# Fitting a helical minibinder to an anti-sigma factor antagonist

How does a small, highly charged helical protein cover a greasy patch without stranding the polar groups around it? That is the problem posed by this site on an anti-sigma factor antagonist from Dactylosporangium, where valines, leucines and isoleucines lie among arginines, hydroxyls and exposed backbone. All structures and binding effects described here come from computation, and none has been measured in a laboratory.

Target sequence, possibly one domain of the protein: MGDAMVRTTRSGDALVVEVLGPLEAATVGALRSVVLDTIDAQRPAVLTVDLRRVPFMDSIGIGTLVAINNKTRDVGGRMEVRSPSPFVHRLLQVTGLTELFGLPDLPVDAPVSGAGVILPQQ

Starting binder: SEKRLKYLEDLLKEEKEALKRALRFRKKIEEAGKASEETEKLMDFVEKEFKRTIKKLEKEIEELKKQ

Structure prediction before any mutation:
Amino acid sequence: MGDAMVRTTRSGDALVVEVLGPLEAATVGALRSVVLDTIDAQRPAVLTVDLRRVPFMDSIGIGTLVAINNKTRDVGGRMEVRSPSPFVHRLLQVTGLTELFGLPDLPVDAPVSGAGVILPQQ
Amino acid sequence: SEKRLKYLEDLLKEEKEALKRALRFRKKIEEAGKASEETEKLMDFVEKEFKRTIKKLEKEIEELKKQ
Repeated sequence: MGDAMVRTTRSGDALVVEVLGPLEAATVGALRSVVLDTIDAQRPAVLTVDLRRVPFMDSIGIGTLVAINNKTRDVGGRMEVRSPSPFVHRLLQVTGLTELFGLPDLPVDAPVSGAGVILPQQ
Repeated sequence: SEKRLKYLEDLLKEEKEALKRALRFRKKIEEAGKASEETEKLMDFVEKEFKRTIKKLEKEIEELKKQ
């Protein structure tokens, strides 16, 4: 069982890291330590970072995902991101991280057709 | 203190890597043509946030080194 900001689950040689709540400067210190130590200990072939429960992310949060990716590669694995909100997905896209995290790019030149969305619709 | 400094230096390195990726993305979008106004504003916001965070980290690191 992880701490209150992260839950880890092992399935075979895969590790799922579920982030619980905002990924930001105030929350990342302990989460970063737990996740990086778990990666060192378990050396997963595949790490999935599940962002289903992450409503918001700041620049420190994004940098922390970069750190997790770098650590996973250092131990010989690969990382992917799962279930980002539309806002978080677009945030990762404009930071140039979607391909790195196994996420599709969203259209950047399409007109916005609906209300209530920040990102362009496809 | 030593652990704190290394932590901040690692964060700074990661923030700089992320900013470089964001700038490459912006350049790619500019070369390919127009992005929507919303996408341009988000790119501006992201670039500004990373630059602000980098400056803040650099200042904090400098202060720790002065102790």

The binder has 67 residues, with two helices joined by a loop. Each trial mutates the running best, initially the starting binder, and is compared with it.

## Trial 1: E15R+K34E

Binder E15, in helix 1, rests against target S59 and I60, while loop residue K34 only grazes target D109. Reversing both charges sharply reduces predicted binding, and the pair is dropped. The model cannot place this binder with confidence, so there are no new contacts to interpret and neither mutation can be singled out.

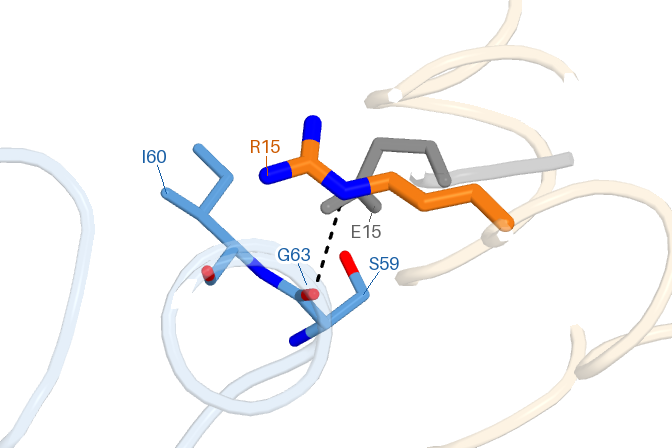
E15R near target S59, I60 and G63, with the old side chain in gray, the new one in orange and target residues in blue. The close-ups each come from a single predicted structure, whose polar contacts are dashed; the discussion ignores those that don't recur across predictions.

## Trial 2: F25E

The ring of binder F25, in helix 1, lies on target Q93 and V94. With glutamate in its place, predicted binding is essentially unchanged, and the running best stays. E25 touches V94 and G96 but sits near the like charge of target D105. Elsewhere, binder E15 gains a hydrogen bond to the backbone of target I60. Gains and costs may cancel, and the ring appears dispensable.

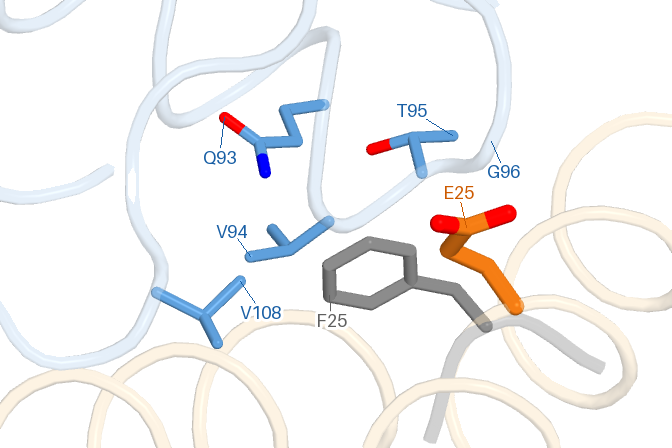
F25E beside target Q93, V94 and G96.

## Trial 3: A22L

Binder A22, in helix 1, presents its methyl group to target T95. Leucine here is predicted to be harmful and is not kept. L22 still meets T95, but other contacts rearrange: binder Y7 moves from target R32 to G29, binder E14 leaves target G63, and binder I29 leaves target V108. The larger side chain probably nudges the whole helix out of its seat.

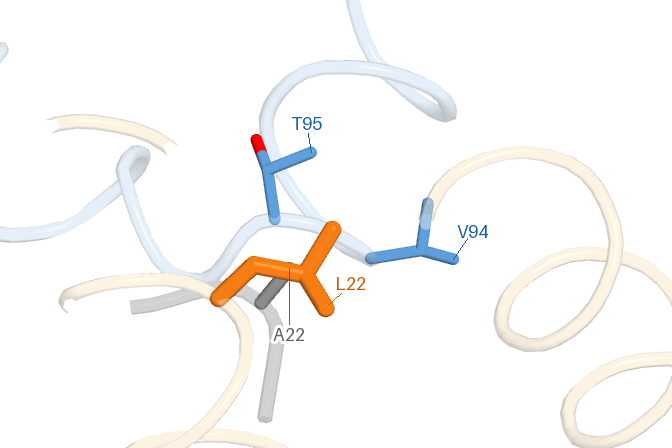
A22L with target V94 and T95.

## Trial 4: T39E

In helix 2, binder T39 sits against target V108. The mutation to glutamate reduces predicted binding, so threonine stays. E39 forms a salt bridge with target R90 but gives up V108, and binder E14 loses its salt bridge to target R32 along with its packing on G63 and A67. Despite some new helix 1 contacts, the new ion pair seems to cost more than it returns.

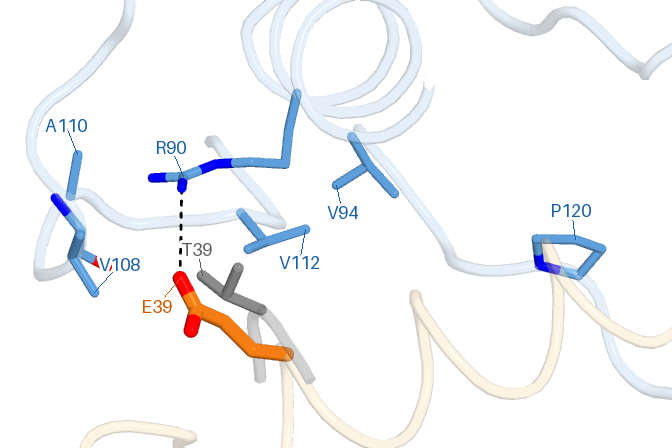
T39E with target R90, V94 and V108.

## Trial 5: E17L+S36W

Binder E17, in helix 1, leans on target V66, and loop residue S36 makes a backbone-to-backbone hydrogen bond with target V108. The pair is predicted to be very harmful and is discarded. L17 finds no stable partner, W36 lies on target D109 and P111 without the V108 bond, and binder A22 loses target T95. The bulky indole may displace the loop, although either mutation could be responsible.

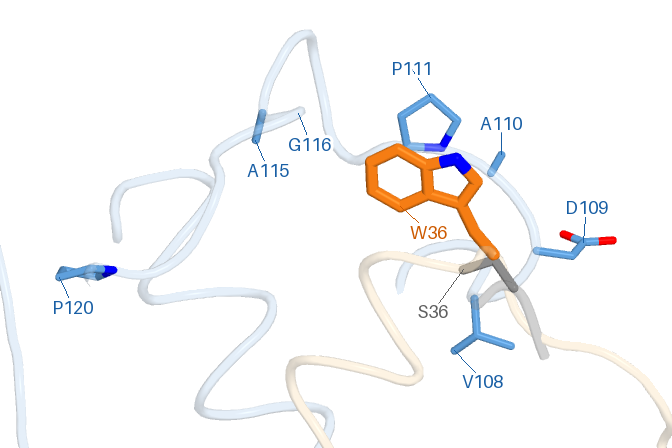
S36W among target V108, D109 and P111.

## Trial 6: E15R

This trial changes only binder E15, the neighbor of target S59 and I60. Predicted binding is greatly reduced, and glutamate stays. R15 still touches I60 and hydrogen-bonds to S59, yet the binder shifts. Its E14 loses target R32 and A67, and its E17 loses target V66. Arginine's length or positive charge probably unsettles this stretch of helix, which could be enough to explain trial 1.

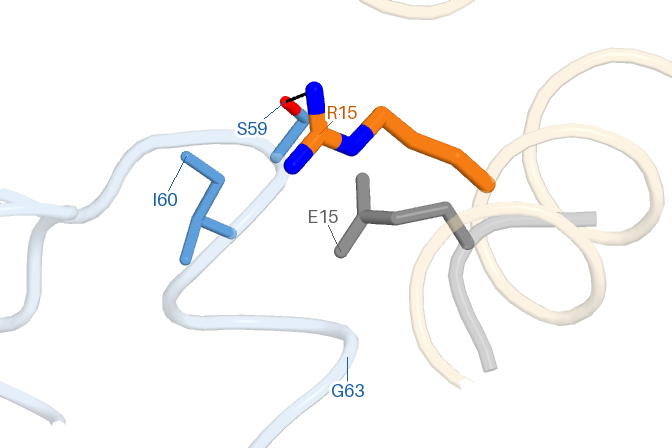
E15R with target S59, I60 and G63.

## Trial 7: T39N+F50L

Both positions are in binder helix 2, where T39 contacts target V108 and F50 spans target S59, I62 and T95. Together the mutations strongly reduce predicted binding, and neither is retained. No reliable binding arrangement emerges. Asparagine lacks threonine's methyl group and leucine covers less surface than phenylalanine, so lost packing is plausible at either site.

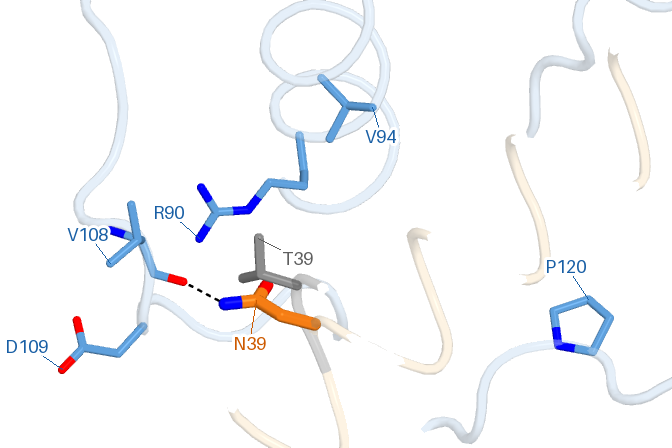
T39N near target R90, V94 and V108.

## Trial 8: E14L+A22Y

Binder E14 pairs with target R32 and packs against G63 and A67, while binder A22 faces target T95. This combination is predicted to be severely harmful, leaving the running best in place. The modelled complex is too uncertain to read. Leucine cannot form the salt bridge, and tyrosine adds bulk where leucine was already unfavorable, but their effects cannot be separated.

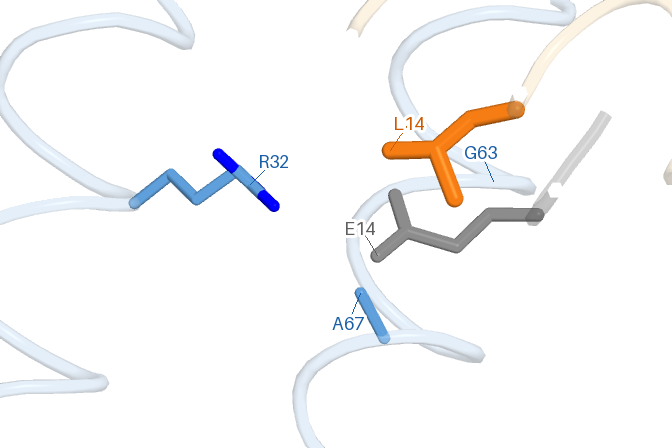
E14L with target R32, G63 and A67.

## Trial 9: S36R+F50M

Binder S36 joins the loop to the backbone of target V108, and binder F50 covers target S59, I62 and T95. Predicted binding is heavily reduced, and the pair is set aside. Again the binder has no dependable placement. A long cation may crowd the loop, or flexible methionine may be a poor substitute for a rigid ring.

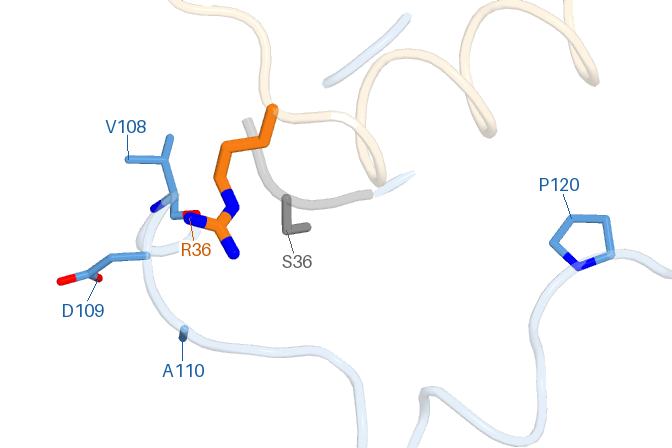
S36R near target V108, D109 and A110.

## Trial 10: I29V+F50M

Binder I29, in helix 1, touches target V108, and binder F50 lies across target S59, I62 and T95. The two mutations are predicted to be very harmful and are not adopted. V29 keeps V108. M50 keeps I62 and T95 but loses S59, and binder E15 loses target I60. Every variant lacking F50 has fared badly, which suggests that the ring matters, though it is never replaced alone.

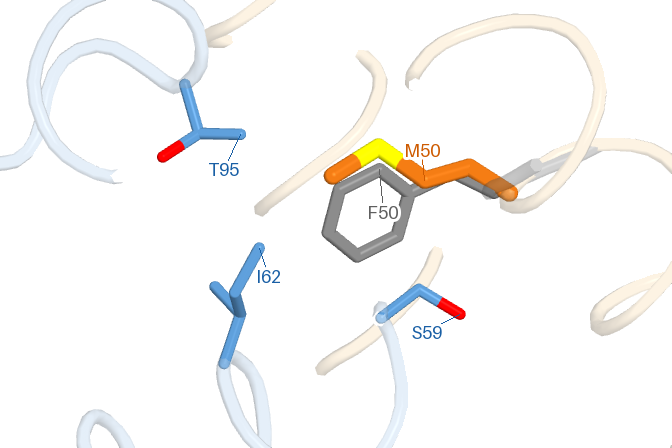
F50M against target S59, I62 and T95.

## Trial 11: F25Y

Tyrosine adds a hydroxyl to binder F25, whose ring contacts target Q93 and V94. Predicted binding is improved, and this design becomes the running best. Y25 preserves that packing, extends it to G96 and hydrogen-bonds to Q93. Binder F45 also reaches target P120. The position seems to reward a ring with a neutral polar tip, which supplies a hydrogen bond without bringing glutamate's charge near target D105.

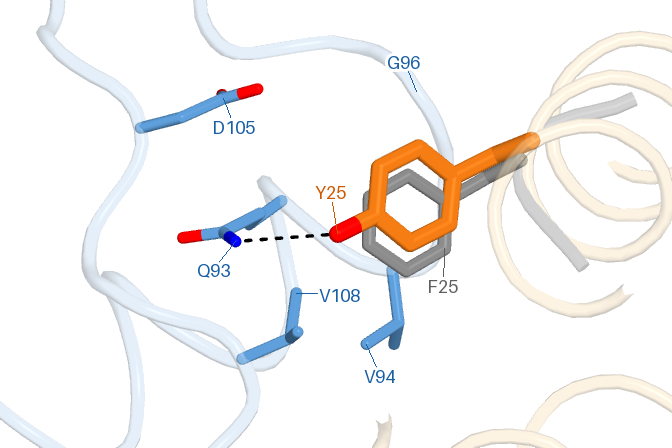
F25Y with target Q93, V94 and G96.

## Trial 12: E17Q

In the new running best, binder E17 packs against target V66 and hydrogen-bonds to N70. Glutamine is predicted to be harmless but brings no clear gain, so the running best stays. Q17 makes the same contacts, suggesting that they do not need a charge. Binder R21 gains a hydrogen bond to the backbone of target G96, while binder T39 loses its packing on target V108.

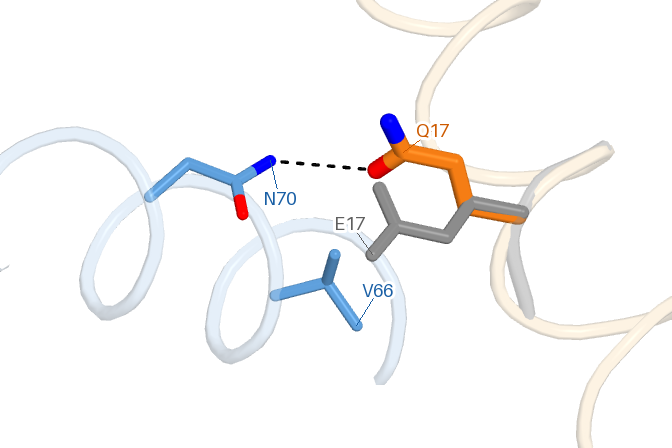
E17Q beside target V66 and N70.

## Trial 13: S36T+E38R

Binder S36 now hydrogen-bonds to target V108 and touches D109. Binder E38, in helix 2, rests on target P111 and hydrogen-bonds to the backbone of V112. Changing both reduces predicted binding, and neither mutation is kept. T36 only brushes V108, R38 hardly reaches D109, and binder T39 no longer packs on V108. The hold on this target loop appears to loosen, with arginine unable to accept a backbone hydrogen bond as glutamate can.

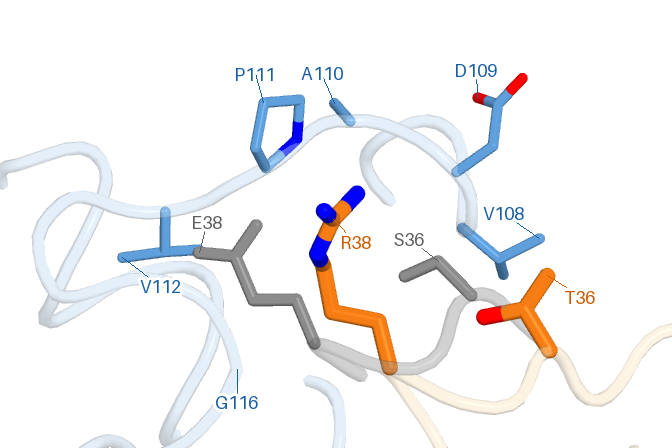
S36T+E38R along target V108, D109, P111 and V112.

## Trial 14: S36T

Here only binder S36 changes, at its hydrogen-bonded junction with target V108. The added methyl is predicted to be harmful, so serine remains. T36 touches V108 without the hydrogen bonds, binder T39 loses V108, and binder E38 loses its packing on target P111. Branching next to the backbone probably disturbs a close fit. This agrees with the tryptophan and arginine variants and leaves the effect of E38R uncertain.

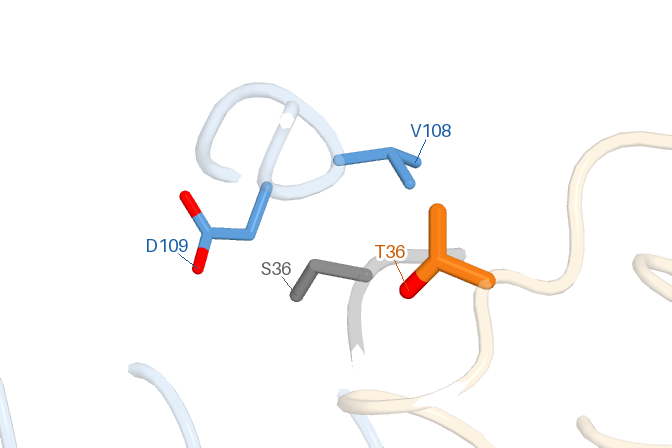
S36T with target V108 and D109.

## Trial 15: E17Q+A18V

Binder E17 contacts target V66 and N70, while its helix 1 neighbor A18 scarcely reaches target T95. The pair is predicted to be helpful and joins F25Y in the running best. V18 packs against target I62, V66 and T95, whereas Q17 only skims V66 and N70. Binder R21 again bonds to the backbone of target G96, and binder F45 leaves target P120. Because E17Q alone made little difference, the gain most likely comes from valine filling a largely nonpolar gap.

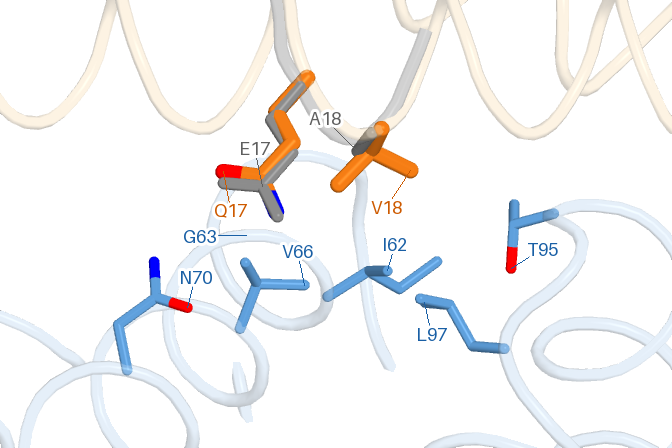
E17Q+A18V with target I62, V66, N70 and T95.

## Trial 16: L42I+V46R

In helix 2, binder L42 contacts target R90 and V94, and binder V46 also meets V94. Predicted binding is greatly reduced, so neither mutation is carried forward. I42 keeps V94 but trades R90 for I118, and R46 moves to target L91. The hydrogen bonds from binder R21 to target G96 and from binder S36 to target V108 disappear. A long, charged side chain on this nonpolar patch is the likelier cause, though L42I may contribute.

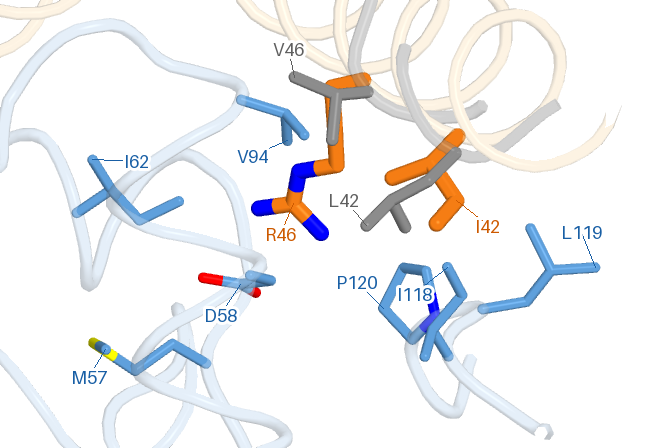
L42I+V46R near target I62, V94 and I118.

## What this target wants from a binder

The overall best design comes from trial 15 and carries E17Q+A18V+F25Y. Its predicted binding is greatly improved over the start, and its interface is modelled with confidence.

Final binder: SEKRLKYLEDLLKEEKQVLKRALRYRKKIEEAGKASEETEKLMDFVEKEFKRTIKKLEKEIEELKKQ

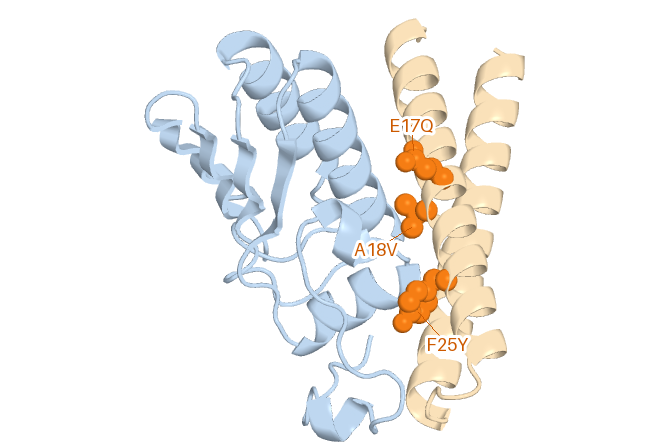
The final complex, with the target in pale blue, the binder in pale orange and the side chains that differ from the start as orange spheres.

The predictions favor a nonpolar center with carefully sized side chains. Around target I62, V66 and T95, they favor valine at binder position 18, a small alanine at 22 and, less certainly, phenylalanine at 50. Binder L42, M43 and V46 cover target V94.

At the edges, they favor specific polar partners: binder Y25 for target Q93, binder E14 for target R32, and binder E15 beside target S59 and I60. Binder S36, E38 and T39 hold the target backbone at V108 and V112, while position 17 accepts glutamate or glutamine.

The predictions argue against extra bulk at binder positions 22 and 36, arginine at 15 and probably at 46, and glutamate at 39. A new contact appears worthwhile mainly when the rest of the interface stays seated.